Antibody recognition of a bacterial acyl carrier protein

The surface covered by this antibody Fv was a largely helical patch of a bacterial acyl carrier protein, where exposed valine, methionine and leucine side chains lay beside a stretch rich in acidic residues. Everything said here about binding, structures and outcomes alike, comes from computational prediction and not from measurement.

Target sequence: MTEEMIRKVLERNGRLLTPATELAADADLYRAGLSSQASVSVMLALEESFDIEFPDQLLRKSTFASIDAIRAALTELGVE

Starting design: VH: EVQLVQSGAEVKKPGASVKVSCKASGYTFTDYLMHWVRQAPGQGLEWIGGIIAWAGYAFYRRKFQGRVTMTADTSTSTVYMELSSLRSEDTAVYYCARTLLPEEKGLDYWGQGTLVTVSS VL: DVQVTQSPSSLSASVGDRVTITCRSSQSLTGKYGKNELSWYLHKPGKAPQLLIYEVSNRASGVPDRFSGSGSGTDFTLTISSLQPEDFATYYCQQNQIRLITFGQGTKVEIK

Modelled complex:
Amino acid sequence: MTEEMIRKVLERNGRLLTPATELAADADLYRAGLSSQASVSVMLALEESFDIEFPDQLLRKSTFASIDAIRAALTELGVE
Amino acid sequence: EVQLVQSGAEVKKPGASVKVSCKASGYTFTDYLMHWVRQAPGQGLEWIGGIIAWAGYAFYRRKFQGRVTMTADTSTSTVYMELSSLRSEDTAVYYCARTLLPEEKGLDYWGQGTLVTVSS
Amino acid sequence: DVQVTQSPSSLSASVGDRVTITCRSSQSLTGKYGKNELSWYLHKPGKAPQLLIYEVSNRASGVPDRFSGSGSGTDFTLTISSLQPEDFATYYCQQNQIRLITFGQGTKVEIK
């Protein structure tokens, strides 16, 4: 499932203060400890994991603000 | 009301470095990418690279890899491009340009340009 | 790298002429998502480039309707239906694939 894979990417790359499995889908990932550097790692890992390429318009800070935001961006790119 | 204001013209000798600034206003700086494009005399437009401003993550055309560094200062809404080991062929007007909103995917706002002259 | 090549490199025309400029990509610009990231710019000496067309056929804000774009895959066209005095400039096509931007070499449109 897409959300489950997003949580795996966050756990492996996000260096979050709370396990990604315990975060609400709307929880603010930056408040949960997602740094700028970790955000880039998450972005690249999402591209690899979902075989996608984020266009410039989705490379916004808000895209990575929550699991819900990431899922919405992936849906826009055709990921179920 | 979007403005990109660049630093002034520079004259440099071969082997030196130049750092050009681009100060943004009129929009949420951290929501957009900034690109750098140059034009040498008698030549066309040449993309150098870009930066994800909020992340401080830069990506460069392979030709410039190793000679260019792009950084962003979110507190001043300013992007910098530093080009090292300058040669005469680096003489050009250097532009910053941004990508606007999902509905417009081109480089819609450009700085005024910064002339960098490299001469012995 | 994806290369884009414009034709012609230069042309001479009169006010009122229909002008057509082509841009050919070394590989298809139809991305994973069915979109072609191809833009057109106008550039005059001493001024910053001006975006005319984005995503093949969409006019940027404030661009007159005499400018139109078309094409897909590897072949793209900018058309100026009736050339005006302010249209004498150099025109560039531009592709963007995965944070890699390439400009065409430019087409100079000069007054006859």

Binder residues carry HC (heavy chain) or LC (light chain), and residues without either prefix belong to the target. Numbering runs sequentially along each chain and follows no antibody scheme.

In the starting model, CDR-H2 lay against Ser36, Ser39, Val40 and the region from Leu59 to Phe64. CDR-H3 met Gln57, while CDR-L1 and CDR-L3 faced Glu47, Asp51, Glu53 and Asp56. Each candidate was made from, and compared with, the current lead, which at first was the starting design.

1. HC p.Ala55Ser, in CDR-H2, made no appreciable difference in silico and was not kept. The alanine had only grazed Ser36 and Val40, and the serine did much the same while also brushing Ser39. HC Tyr57 gained packing against Met43, and LC Ile98 against Pro55, but the added hydroxyl found no firm partner.

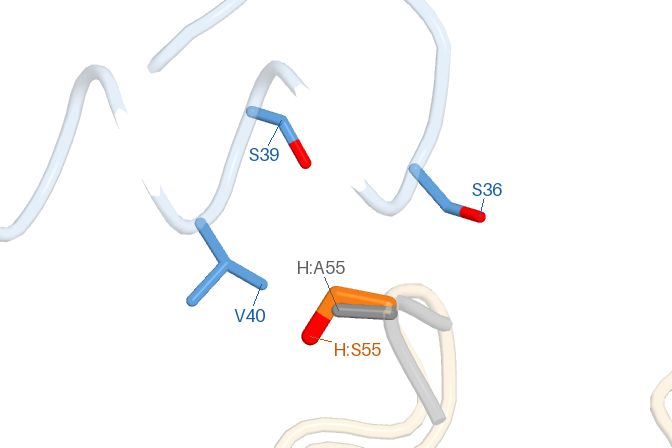
HC p.Ala55Ser beside Ser36, Ser39 and Val40, with the old side chain in gray, the new one in orange and target residues in blue. Throughout, dashed lines are the polar contacts of just the one model drawn; the description keeps to bonds found in a majority of the models.

2. HC p.Pro102Ala, in CDR-H3, gave a predicted gain and became the current lead. Proline had packed against Gln57, whereas alanine only skimmed Gln57 and Arg60. HC Tyr57 reached Met43 and LC Arg99 formed a salt bridge with Asp56, while HC Leu33 left Leu59 and LC Lys32 lost its bridge to Asp51. Since direct contact decreased, the benefit may have come from freeing the loop of proline's backbone constraint.

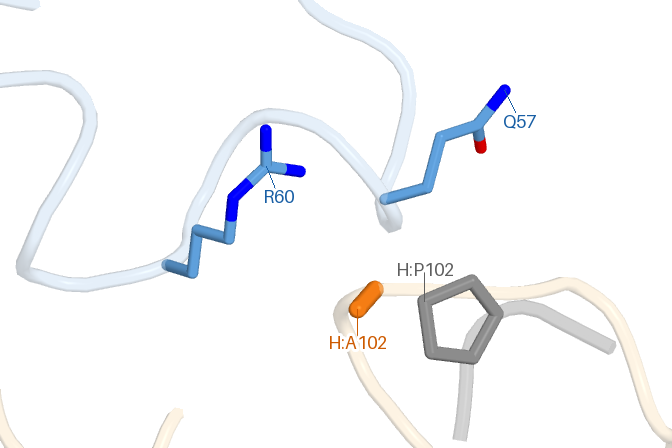
HC p.Pro102Ala near Gln57 and Arg60, with the old binder superimposed on the new pose.

3. HC p.Trp54Asp, in CDR-H2, caused a large predicted loss and was discarded. The tryptophan had rested against Ser39, Arg60, Lys61 and Phe64 and hydrogen-bonded to the Leu59 backbone, with its own backbone bonded to Ser36. The candidate could not be placed reliably on the target. Aspartate has neither the broad face nor the hydrogen-bond donor of an indole, and the nearby positive charges apparently offered no compensation.

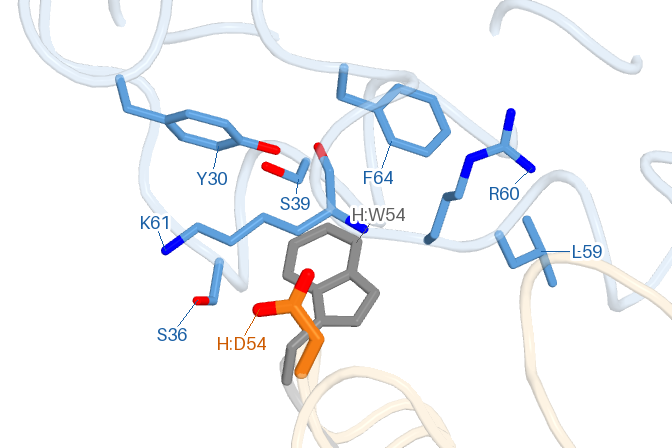
HC p.Trp54Asp overlaid on the earlier pose, among Tyr30, Ser36, Ser39, Leu59, Arg60, Lys61 and Phe64.

4. With HC p.Ile52Val, in CDR-H2, the candidate outperformed the current lead in silico and replaced it. Isoleucine had packed against Leu59. The shorter valine made only glancing contact, and HC Tyr57 now settled against that leucine. Removing one carbon may have made room for the aromatic ring while keeping the site nonpolar.

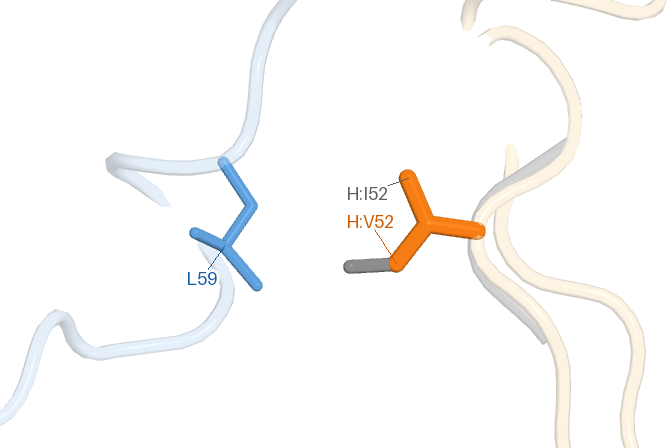
HC p.Ile52Val next to Leu59.

5. LC p.Glu37Gln, in CDR-L1, left the prediction essentially unchanged, and the current lead stood. Glutamate had held a negative charge close to Asp56, whereas the neutral glutamine lightly touched Gln57. HC Tyr57 also slipped off Leu59. Any relief of charge repulsion seemed either small or offset elsewhere.

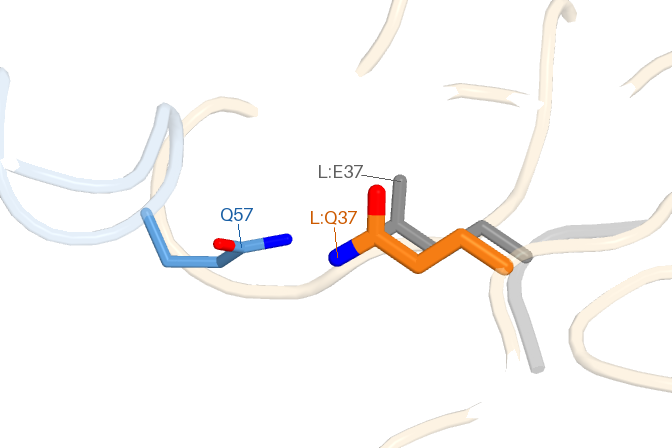
LC p.Glu37Gln next to Gln57.

6. The combination HC p.Leu101Asp / LC p.Lys35Gln / LC p.Arg99Phe underperformed severely in silico and was dropped. In CDR-H3, HC Leu101 had packed against Leu59 and Arg60, while LC Lys35 in CDR-L1 had merely brushed Gln57. In CDR-L3, LC Arg99 had hydrogen-bonded to the Phe54 backbone, paired with Asp56 and leaned on Leu59. No dependable binding arrangement emerged for the candidate. Placing a carboxylate by a nonpolar residue and removing arginine's polar bonds were both plausible causes, but their effects could not be separated.

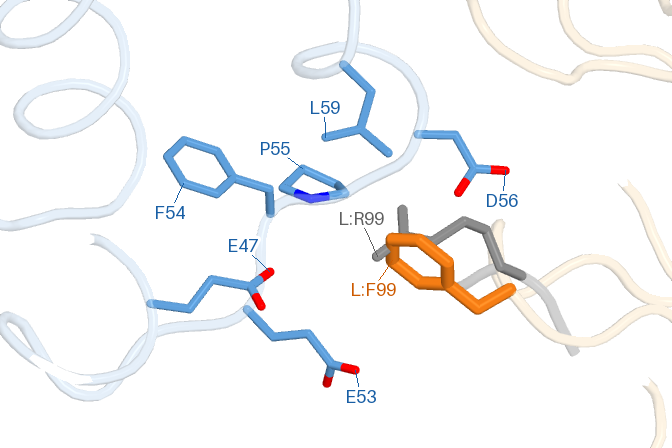
LC p.Arg99Phe overlaid on the earlier pose, with Glu47, Glu53, Phe54, Pro55, Asp56 and Leu59.

7. A large predicted loss followed HC p.Tyr57Glu, in CDR-H2, and the edit was rejected. Tyrosine had spanned the hydrophobic patch of Val40, Met43 and Leu59. Glutamate reached only Val40, and the salt bridge from LC Arg99 to Asp56 also disappeared. A carboxylate is costly to strip of water and was probably a poor cover for this nonpolar surface.

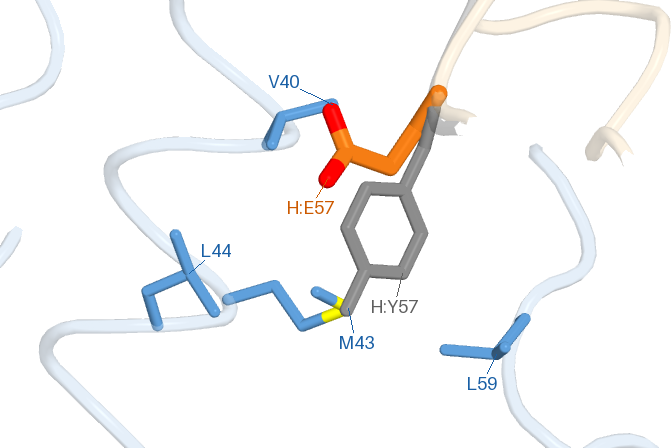
HC p.Tyr57Glu facing Val40, Met43, Leu44 and Leu59.

8. HC p.Leu101Arg, in CDR-H3, underperformed the current lead in silico and was set aside. Leucine's packing against Leu59 and Arg60 gave way to an arginine with no persistent target contact. HC Tyr57 and LC Arg99 both left Leu59, and the latter lost its bridge to Asp56, although LC Lys32 bonded to the Asp51 backbone and LC Ile98 met Pro55. A positive charge likely suited neither the nonpolar Leu59 nor the positive Arg60.

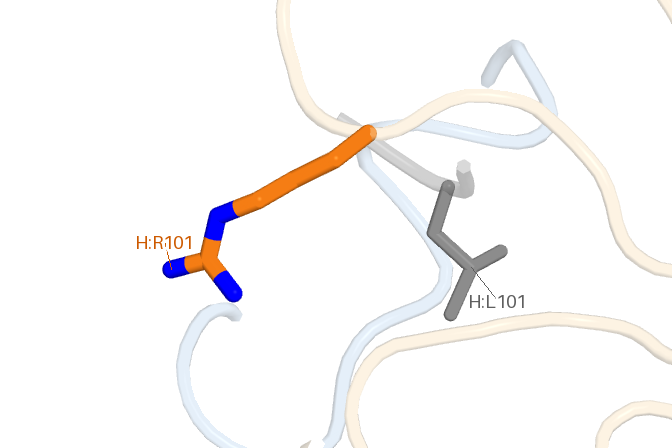
HC p.Leu101Arg, with the old binder superimposed on the new pose and no target residue near enough to draw.

9. LC p.Asn96Thr, in CDR-L3, ran level with the current lead in silico and was not adopted. Asparagine had hydrogen-bonded to Asp56, which threonine scarcely reached. LC Arg99 lost its bridge to Asp56, both it and HC Tyr57 lost packing against Leu59, and LC Ile98 gained Pro55. The even result suggested that these lost contacts were dispensable or readily compensated.

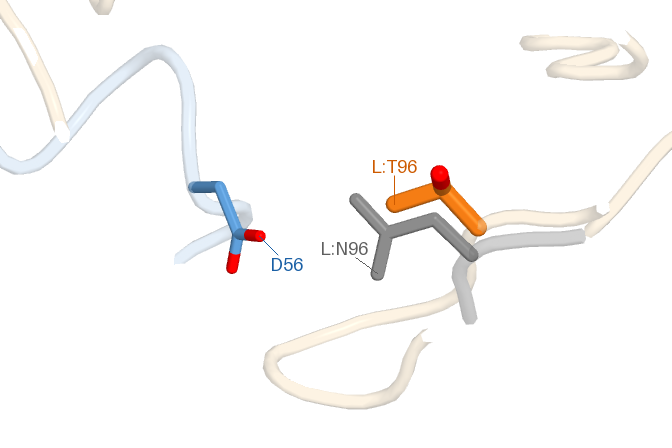
LC p.Asn96Thr next to Asp56.

10. HC p.Trp54Glu produced a large predicted loss and went no further. In place of tryptophan's broad contacts, glutamate only packed against Lys61 and hydrogen-bonded to its backbone. The binder shifted: the HC Ala55 backbone bonded to Ser36, and HC Tyr57 left Met43 to lie against Ser36 and bond to Tyr30. HC Leu101 lost Leu59, and LC Asn96 its bond to Asp56. As with aspartate, an acid seemed unable to replace the indole as an anchor.

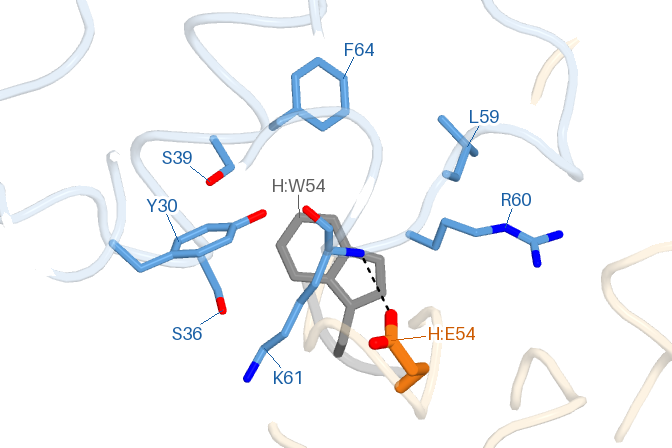
HC p.Trp54Glu among Tyr30, Ser36, Ser39, Leu59, Arg60, Lys61 and Phe64.

11. The candidate bearing HC p.Tyr57Ile underperformed by a wide margin in silico, leaving the current lead in place. Isoleucine kept Val40 and Met43 but missed Leu59, and LC Arg99 lost its Asp56 bridge and Leu59 packing. Similar losses had been tolerated in candidate 9, so the contacts did not fully explain the result. Together with the glutamate edit, it suggested a need for tyrosine's size or flat shape beyond simple hydrophobicity.

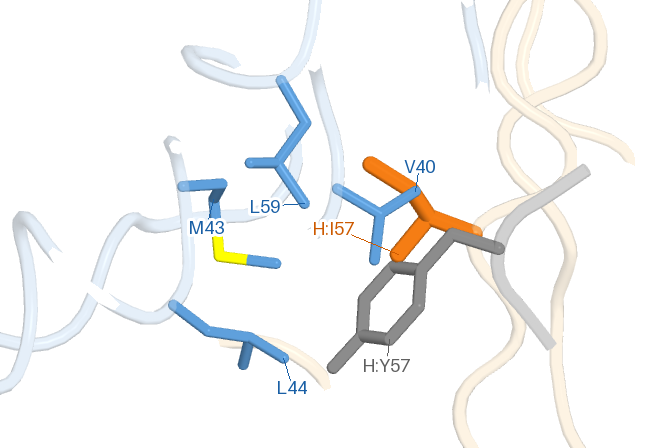
HC p.Tyr57Ile facing Val40, Met43, Leu44 and Leu59.

12. LC p.Arg99Tyr, in CDR-L3, brought a large predicted loss and was discarded. Arginine had engaged the Phe54 backbone, Asp56 and Leu59, but with tyrosine the complex could not be modelled with confidence. A flexible, positive hydrogen-bond donor appeared to suit this acidic stretch far better than an aromatic ring. By extension, the phenylalanine in candidate 6 might have been enough to cause that loss.

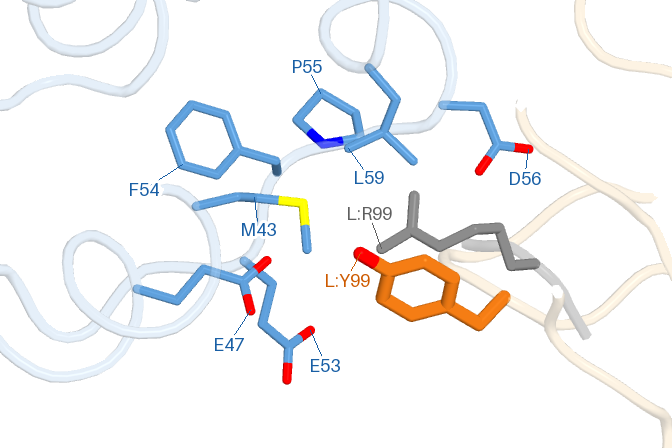
LC p.Arg99Tyr overlaid on the earlier pose, with Met43, Glu47, Glu53, Phe54, Pro55, Asp56 and Leu59.

13. HC p.Ala55Leu yielded neither a predicted gain nor a loss and was not retained. Where alanine had grazed Ser36 and Val40, leucine packed against Ser39 and Val40. HC Trp54 gained contact with Tyr30, while HC Tyr57 lost Leu59. The position appeared to accept extra bulk without profiting from it.

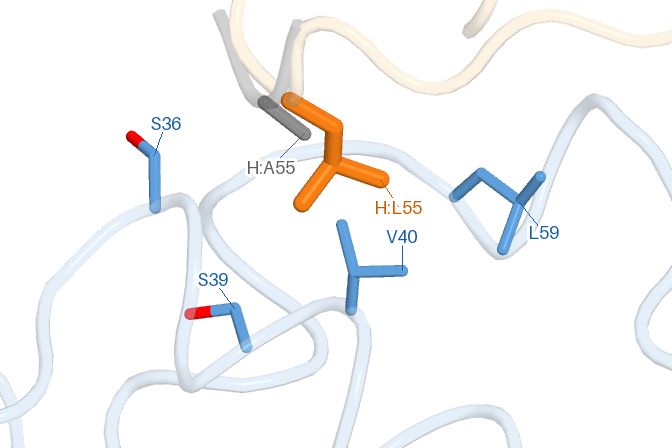
HC p.Ala55Leu beside Ser36, Ser39, Val40 and Leu59.

14. Together, HC p.Ala55Ser / LC p.Leu29Val / LC p.Glu37Gln gave a predicted gain, and all were carried forward. HC Ser55 brushed Ser39 as well as alanine's neighbours Ser36 and Val40. In CDR-L1, LC Gln37 removed the negative charge near Asp56 without making a lasting contact, and neither LC Leu29 nor LC Val29 engaged the target. LC Ile98 gained Pro55, while LC Asn96 lost its bond to Asp56 and LC Arg99 its Asp56 bridge and Leu59 packing. The contacts offered no clear explanation. The serine and glutamine edits had each been neutral alone, and the valine was never tested separately, so no single edit could be credited.

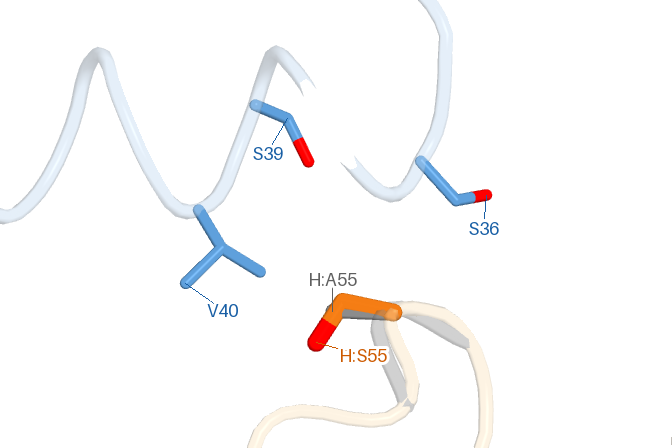
HC p.Ala55Ser beside Ser36, Ser39 and Val40.

15. LC p.Lys32Ser, in CDR-L1, roughly matched the current lead in silico and was not taken up. By this stage the lysine only grazed the target's Ile52, and serine made no consistent contact. There was apparently little interaction to lose.

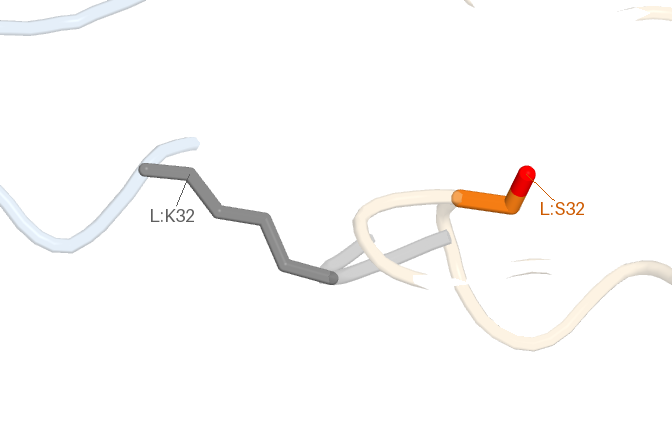
LC p.Lys32Ser, with the old binder superimposed on the new pose and no target residue near enough to draw.

16. HC p.Glu104Pro, in CDR-H3, outperformed the current lead in silico and was kept. Glutamate had sat close to the similarly charged Asp56, whereas proline packed against Gln57. LC Lys32 gained a salt bridge with Glu76, and HC Leu33 lost contact with Asp56. The gain probably reflected the exchange of repulsion for a compact, uncharged contact, perhaps helped by a stiffer loop.

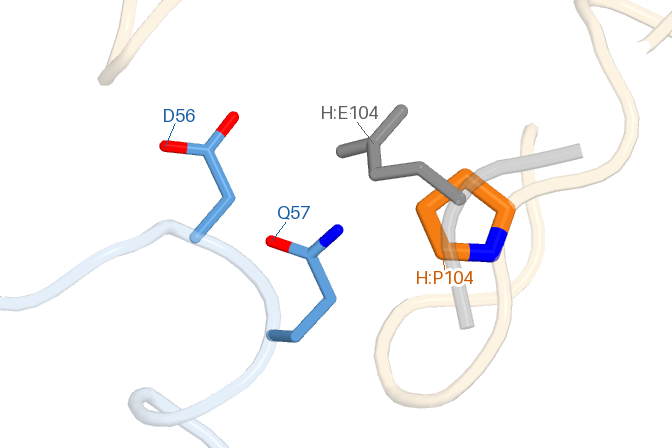
HC p.Glu104Pro near Asp56 and Gln57.

Candidate 16 was the best design overall, with a large predicted gain over the start and a confidently modelled interface. It carried HC p.Ile52Val / p.Ala55Ser / p.Pro102Ala / p.Glu104Pro and LC p.Leu29Val / p.Glu37Gln.

Final design: VH: EVQLVQSGAEVKKPGASVKVSCKASGYTFTDYLMHWVRQAPGQGLEWIGGIVAWSGYAFYRRKFQGRVTMTADTSTSTVYMELSSLRSEDTAVYYCARTLLAEPKGLDYWGQGTLVTVSS VL: DVQVTQSPSSLSASVGDRVTITCRSSQSVTGKYGKNQLSWYLHKPGKAPQLLIYEVSNRASGVPDRFSGSGSGTDFTLTISSLQPEDFATYYCQQNQIRLITFGQGTKVEIK

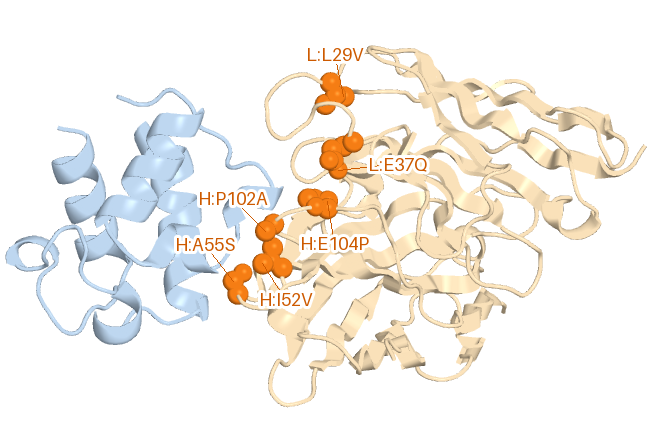
The whole final complex, with the target in pale blue, the binder in pale orange and side chains that differ from the start as orange spheres.

For this target, the predictions favored aromatic and aliphatic side chains gathered around Leu59. In the final model, HC Trp54 bonded to its backbone and lay against Tyr30, Ser36, Ser39, Arg60, Lys61 and Phe64, while HC Tyr57 covered Val40, Met43 and Leu59. The compact HC Val52 and the nonpolar HC Leu101 completed the cluster.

Along the acidic stretch, they favored LC Arg99, which ended up paired with Glu47 and bonded to the Phe54 backbone, and the uncharged HC Pro104 against Gln57. LC Tyr33 and LC Ile98 added packing around Pro55, though neither was varied. Alanine was preferred to proline at HC position 102, whereas HC position 55 and LC positions 32, 37 and 96 tolerated the substitutions tried.

The predictions argued against acids in place of either CDR-H2 aromatic, isoleucine in place of HC Tyr57, a charge at HC position 101, an aromatic in place of LC Arg99, and glutamate at HC position 104 beside the target's Asp56.